# Reshaping a Minibinder for a Tetratricopeptide Repeat Protein

Our target is a tetratricopeptide repeat protein from Bacillota, or possibly one domain of it: MTKEQFKEALVEKIGGTSFGDEIIEELTVDFDPQKYAQNAKDKLDDRTGAILGWAHKYYENGEYAKAAAEYEKACVVMKALEAIK

We start from this 94-residue minibinder: DEEEEEERREEEIKKKLEKWAEKLAKGEDVDIPEVLEAMAELFDIAWEKLEELERPEEDDDDDEVKKILAALSELLDLIEEVAKLLRKRVEKDD

The site is almost entirely helical. At one end, the target's Tyr59, Tyr64 and Tyr71 lie among small alanines. Its Cys75, Met78 and Leu81 continue the nonpolar surface, bordered by the charged Lys41, Glu72, Lys79, Glu82 and Lys85. The binder covers this site with its second and third helices.

Every structure and every shift in binding we discuss is a computed prediction, with no measurement behind it. Each trial changes binder residues in the current lead, which at first is the starting design.

## Trial 1: A40V and R87N

Ala40, in the binder's second helix, just grazes target Tyr71. Arg87, in the third, rests against target Ala69 and forms a salt bridge with Glu72.

The variant is predicted to bind much more weakly, and we set it aside. Val40 now presses on Tyr71, while binder Phe43 loses that ring. Asn87 hydrogen bonds to the target backbone at Ala65, but the salt bridge is gone. Either crowding or the lost charge pair could be responsible.

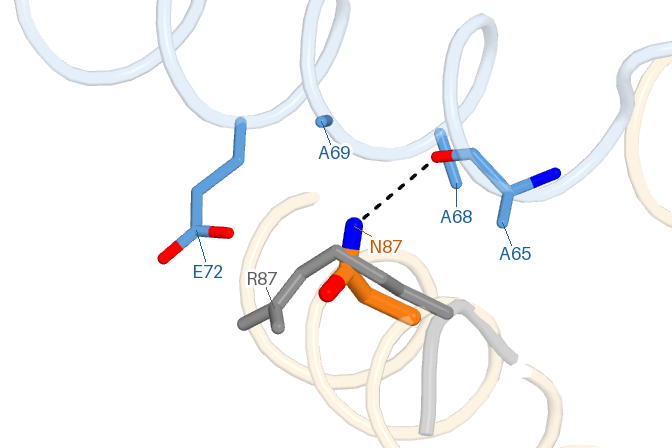
R87N near target Ala65, Ala68, Ala69 and Glu72, with the old side chain gray, the new one orange and target residues blue. These views use one predicted model apiece and draw its polar contacts as dashes; the text counts only contacts that most of the models share.

## Trial 2: L36F and A46N

Both changes fall in the second helix. Leu36 nestles among target Tyr59, Tyr64, Ala67 and Ala68, whereas Ala46 only brushes Met78.

Predicted binding is far weaker, so the lead stands. The variant cannot be placed reliably on the target, which leaves us no trustworthy contacts to explain the result.

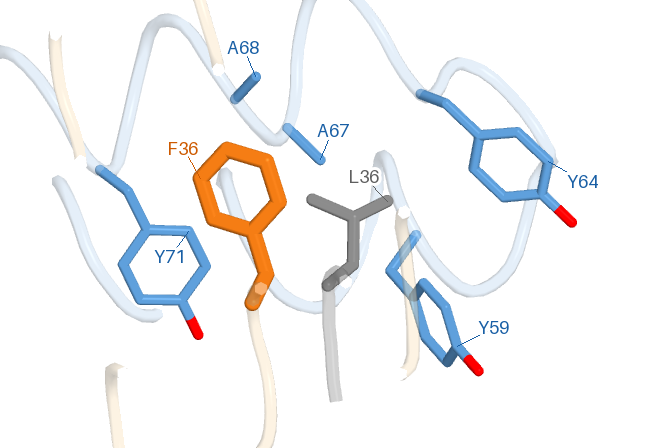
L36F, with the variant laid onto the earlier design's pose, beside target Tyr59, Tyr64, Ala67, Ala68 and Tyr71.

## Trial 3: A40S and A46K

Here two binder alanines turn polar. Ala40 has slight contact with target Tyr71, and Ala46 with Met78.

We get a design predicted to bind much more weakly, and discard it. Ser40 still skims Tyr71, and Lys46 finds no lasting partner. The binder gains a few contacts elsewhere, but its Trp47 leaves target Leu81 and its Ser73 loses a hydrogen bond to Glu82. The alanines may help seat the helix, though the contacts do not settle this.

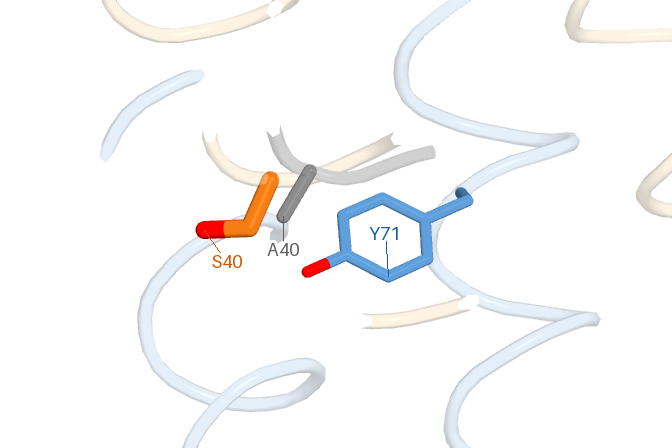
A40S beside target Tyr71.

## Trial 4: E37K, A83H and K84H

Binder Glu37 lies against target Tyr59 and hydrogen bonds to it. In the third helix, Ala83 sits at the fringe of target Ala68, Tyr71 and Glu72, and Lys84 leans on Glu72.

Together, these changes are predicted to weaken binding greatly, and none is kept. Lys37 hardly reaches Tyr59, and His84 hardly reaches Glu72. His83 moves against Ala68 and Tyr71, while binder Met39 and Phe43 both lose Tyr71. The histidine may be displacing useful packing, but the charge reversal at 37 is another suspect.

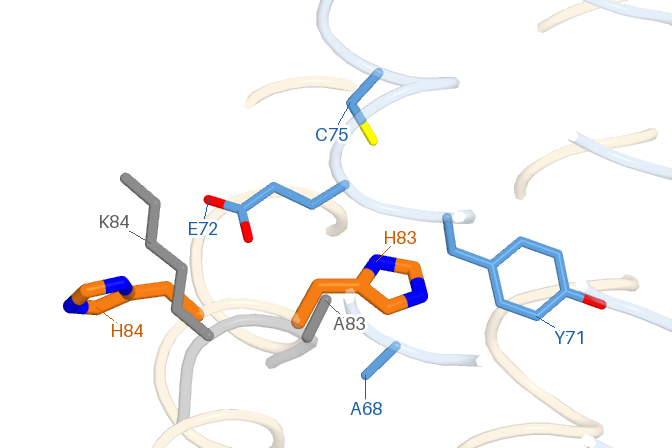
A83H and K84H among target Ala68, Tyr71, Glu72 and Cys75.

## Trial 5: W47I and E80Q

Trp47, in the binder's second helix, spans target Thr48, Met78 and Leu81. Glu80, in the third, touches target Cys75 and pairs with the charge of Lys79.

This design is predicted to bind more tightly, and it becomes the current lead. Ile47 retains only Met78. Gln80 keeps Cys75 and holds Lys79 through a hydrogen bond. Meanwhile, binder Leu36 gains Tyr71 and Phe43 gains Cys75. Removing the bulky indole may let the helix settle, although we cannot separate that from the glutamine's effect.

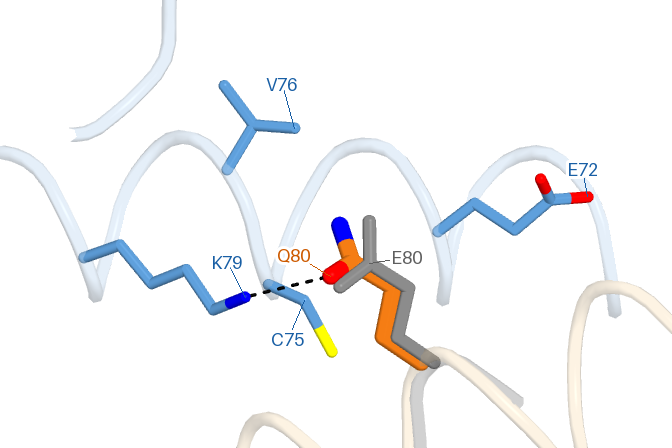
E80Q with target Glu72, Cys75, Val76 and Lys79.

## Trial 6: L53I, L69F and D77E

Binder Leu53 rests on target Lys85, Leu69 lightly touches Glu82, and Asp77 makes a salt bridge with Lys79.

The prediction is for weaker binding, so we keep the lead. Ile53 and Glu77 preserve their predecessors' contacts, and Phe69 lies against both Glu82 and Lys85. However, binder Leu76 comes away from target Cys75. Added bulk at the edge may be costing a more central contact.

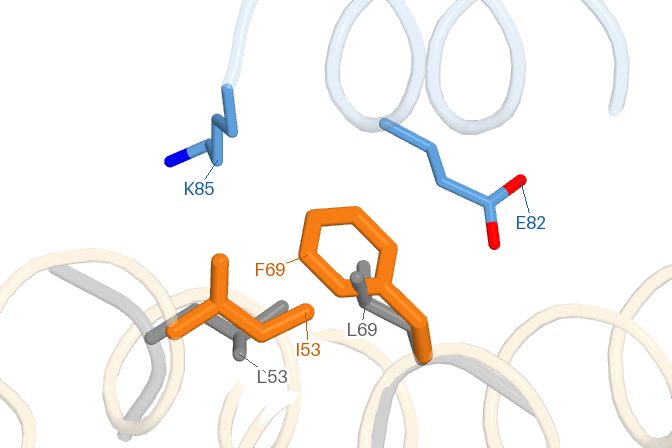
L69F and L53I next to target Glu82 and Lys85.

## Trial 7: L36Q and L72I

In the current lead, Leu36 touches target Tyr59, Tyr64, Ala67, Ala68 and Tyr71. Binder Leu72, in the third helix, lies against target Glu82.

The pair is predicted to bind far more weakly and is dropped. Ile72 still meets Glu82, but Gln36 keeps only Tyr59, and binder Met39 loses Tyr71. A polar amide is plausibly a poor fit for this patch of rings and methyl groups, though the isoleucine may contribute too.

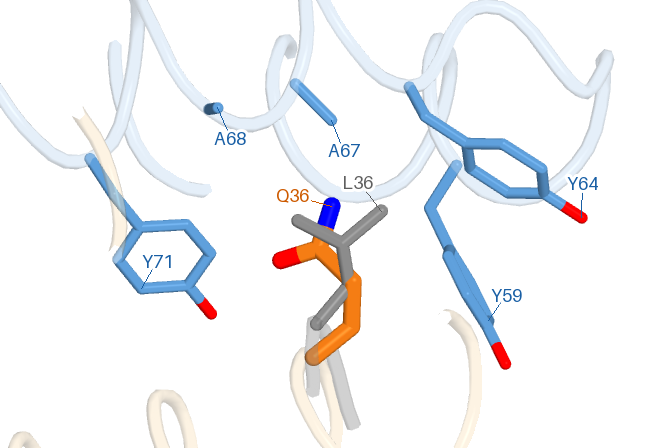
L36Q facing target Tyr59, Tyr64, Ala67, Ala68 and Tyr71.

## Trial 8: I47L and L72E

Binder Ile47 contacts target Met78, and binder Leu72 contacts target Glu82.

Predicted binding stays about the same, and the lead is unchanged. Leu47 keeps Met78, as we might expect of an isomer. The new glutamate sits near the equally negative Glu82, and binder Ser73 loses its hydrogen bond there. Perhaps this edge is forgiving, or perhaps a new contact between binder Leu50 and target Lys85 compensates.

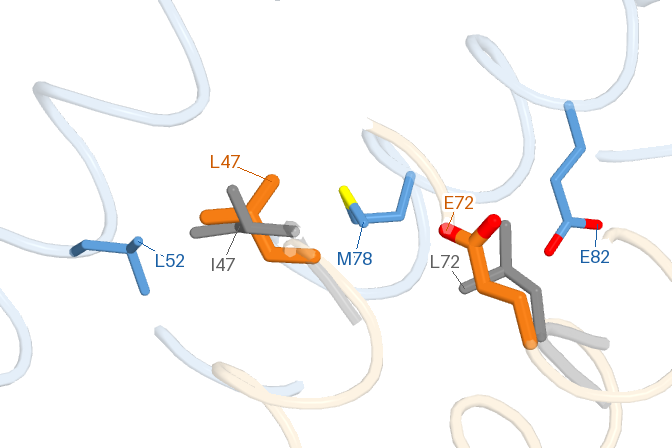
L72E and I47L with target Leu52, Met78 and Glu82.

## Trial 9: L50F and L72H

Leu50, in the binder's second helix, covers target Met78 and Leu81. Binder Leu72 again starts out against target Glu82.

Tighter binding is predicted, and both changes enter the lead. Phe50 keeps both partners and extends to Lys85. His72 touches Met78 and Glu82 and hydrogen bonds to the latter, while the side chain of binder Ser73 gives up its own bond. Both rings seem suited to this border between nonpolar and charged surface, but neither is tested alone.

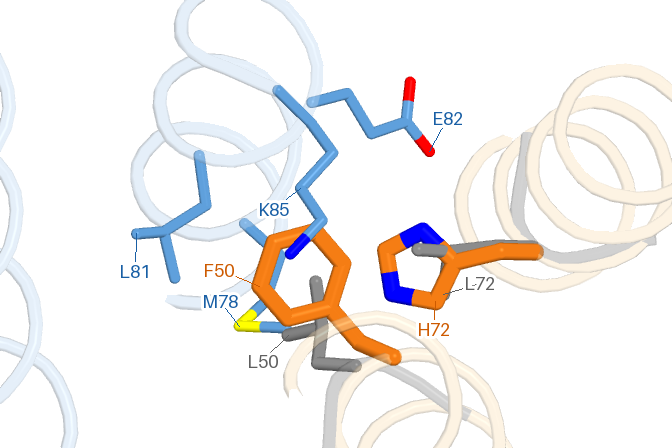
L50F and L72H around target Met78, Leu81, Glu82 and Lys85.

## Trial 10: L36V and L69R

Binder Leu36 sits among target Tyr59, Tyr64, Ala67 and Ala68. Binder Leu69 now touches both Glu82 and Lys85.

The resulting design is predicted to bind more weakly and goes no further. The shorter Val36 reaches the two tyrosines but neither alanine. Arg69 puts a positive charge near Lys85, and binder Phe50 loses that lysine. An underfilled patch and charge repulsion are both reasonable explanations.

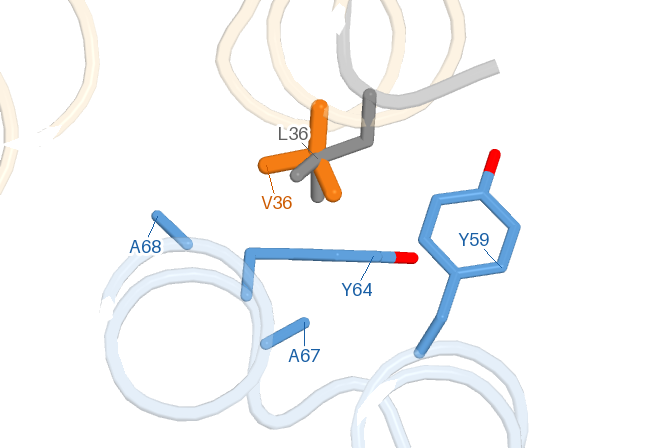
L36V with target Tyr59, Tyr64, Ala67 and Ala68.

## Trial 11: E54D, S73V and K84R

Binder Glu54 lies along target Lys41 and forms a salt bridge with it. Ser73 hydrogen bonds to target Glu82 through its backbone, and Lys84 only skims Glu72.

Binding is predicted to be much weaker, leaving the lead in place. Yet Asp54 bridges to both Lys41 and Lys85, and Arg84 skims Glu72 as before. Val73 loses the hydrogen bond and only grazes Lys13 and Glu82. Valine may fit poorly here, though the contacts do not fully explain so large a drop.

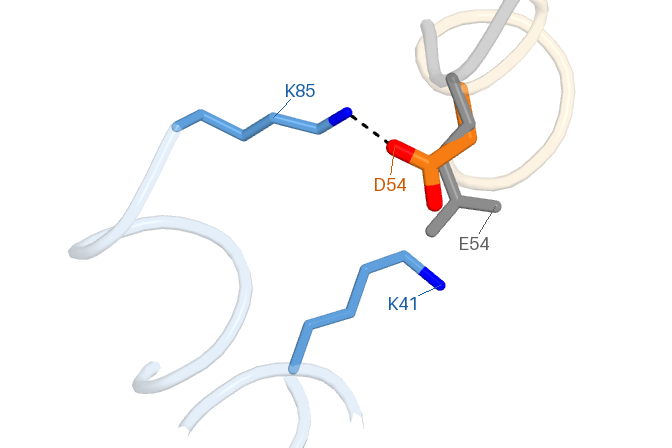
E54D with target Lys41 and Lys85.

## Trial 12: E54Q and S73Y

We begin from the same salt bridge, binder Glu54 to target Lys41, and the same backbone hydrogen bond, binder Ser73 to target Glu82.

This variant, which we also discard, is predicted to bind far more weakly. Neutral Gln54 makes only faint contact with Lys41 and Lys85. Tyr73 lies against target Lys13 and Lys79, without the bond to Glu82. Both replacements of Ser73 lose that bond, suggesting a small residue belongs here, but both come with a change at 54.

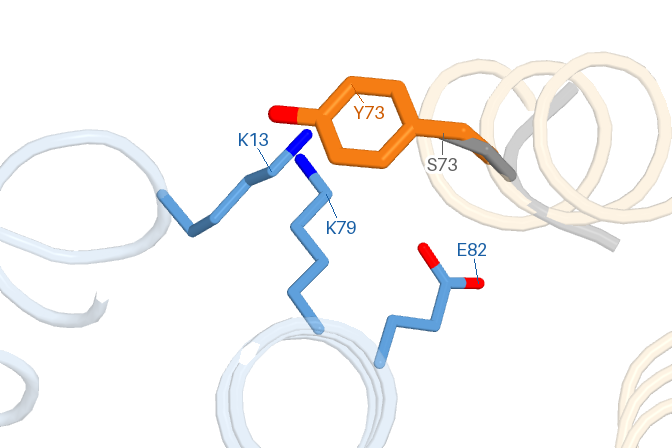
S73Y among target Lys13, Lys79 and Glu82.

## Trial 13: L36Y and M39V

Binder Leu36 occupies the patch formed by target Tyr59, Tyr64, Ala67 and Ala68. A turn along the helix, Met39 rests on Tyr71.

The design is predicted to bind about as tightly as the lead, which we retain. Tyr36 touches Tyr59, Ala67 and Tyr71 and hydrogen bonds to the target backbone at Ala55. Val39 keeps Tyr71. So a ring can be accommodated at 36, unlike what trial 2 might suggest, perhaps thanks to its hydroxyl or its smaller neighbor.

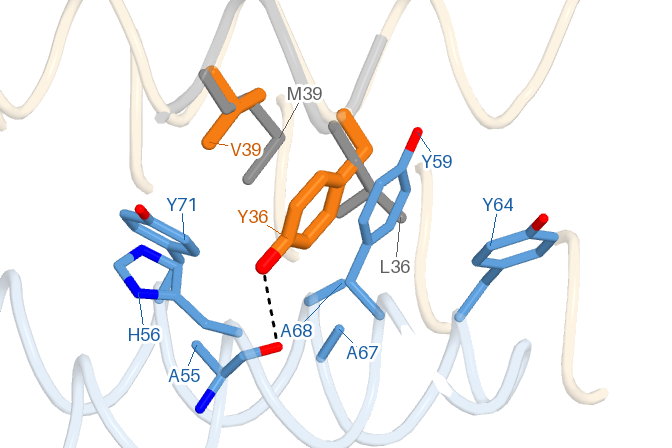
L36Y and M39V with target Ala55, His56, Tyr59, Tyr64, Ala67, Ala68 and Tyr71.

## Trial 14: I79G and V90L

In the binder's third helix, Ile79 meets target Cys75 and Val90 meets target Ala65.

These changes are predicted to loosen binding, and we leave them behind. Leu90 adds Tyr64, but Gly79 scarcely reaches Cys75. Binder Leu76 also loses Cys75, and His72 no longer nestles against Met78 and Glu82. Glycine removes a side chain and tends to destabilize helices, which could account for the wider disruption.

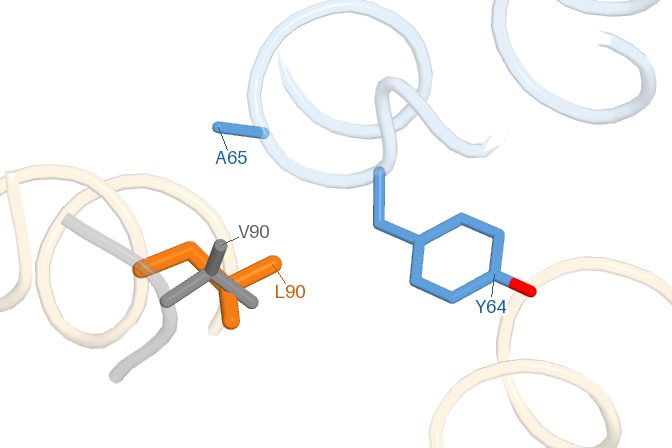
V90L beside target Tyr64 and Ala65.

## Trial 15: I32P, E57L and D77M

Ile32, early in the binder's second helix, touches target Tyr64. Glu57, in a loop, has no consistent partner, and Asp77 forms a salt bridge with target Lys79.

The combination is predicted to bind more tightly and takes over as the current lead. Pro32 keeps Tyr64, while neither Leu57 nor Met77 holds a target contact, so the salt bridge disappears. The contacts do not explain the gain. Proline might stiffen the start of the helix, or shedding two negative charges might help.

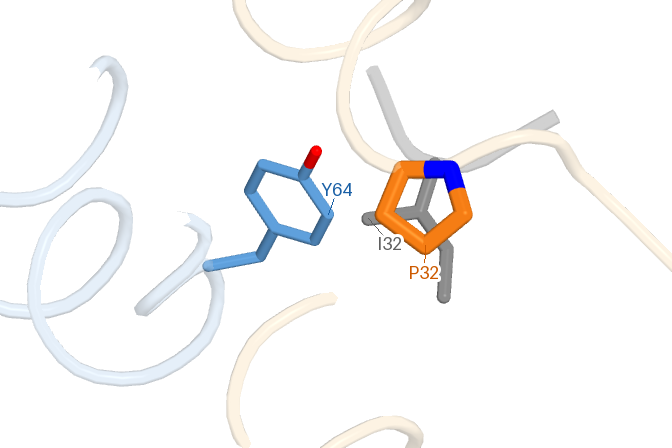
I32P against target Tyr64.

## Trial 16: L69G and H72L

Binder Leu69 rests against target Glu82. His72 touches Met78 and Glu82 and hydrogen bonds to that glutamate.

We see essentially no change in predicted binding, and the lead stays. Gly69 has little contact with Glu82, and Leu72 touches it without a hydrogen bond. Binder Ser73 trades its backbone bond to Glu82 for one from its side chain, which may make up the difference.

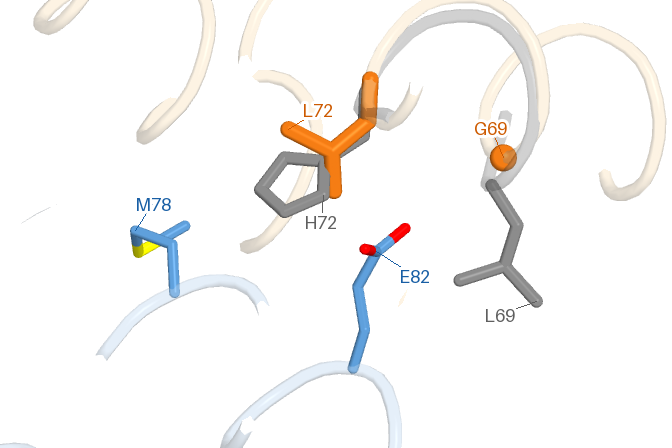
H72L and L69G near target Met78 and Glu82.

## What this target wants

The best design comes from trial 15 and carries I32P, W47I, L50F, E57L, L72H, D77M and E80Q. It is predicted to bind much more tightly than the start, with a confidently modelled interface.

Its sequence is: DEEEEEERREEEIKKKLEKWAEKLAKGEDVDPPEVLEAMAELFDIAIEKFEELERPLEDDDDDEVKKILAAHSELLMLIQEVAKLLRKRVEKDD

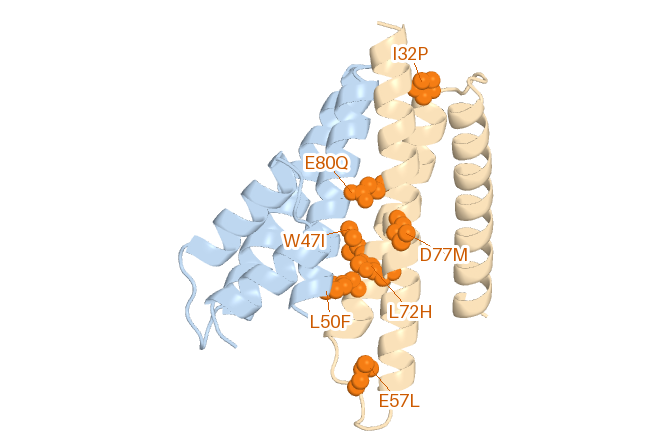
The final complex, with the target pale blue, the binder pale orange and side chains that differ from the start as orange spheres.

Because changes always come in groups, lessons about single positions are inferences. The predictions favor a continuous nonpolar stripe along the binder's second helix. Pro32, Pro33 and Leu36 meet the target's tyrosine end, with leucine at 36 matched only by tyrosine paired with Val39. Met39 and Phe43 cover target Tyr71, and a medium aliphatic residue at 47 and phenylalanine at 50 accompany good results near Met78. From the third helix, Leu76 and Ile79 cover target Cys75.

Around that stripe, the predictions favor keeping polar partners: binder Glu37 for target Tyr59, Glu54 for Lys41, Gln80 for Lys79 and Arg87 for Glu72. Target Glu82 is well served by a small Ser73, with histidine or leucine at binder position 72. The salt bridge from binder position 77 appears dispensable.

They argue against replacing the binder's alanines at 40, 46 and 83, putting glutamine or valine at 36, enlarging 69 or 73, and stripping the side chain from 79. Above all, they favor preserving the packing around target Tyr71, Cys75 and Met78, since extra contacts at the edges often fail to make up for losses there.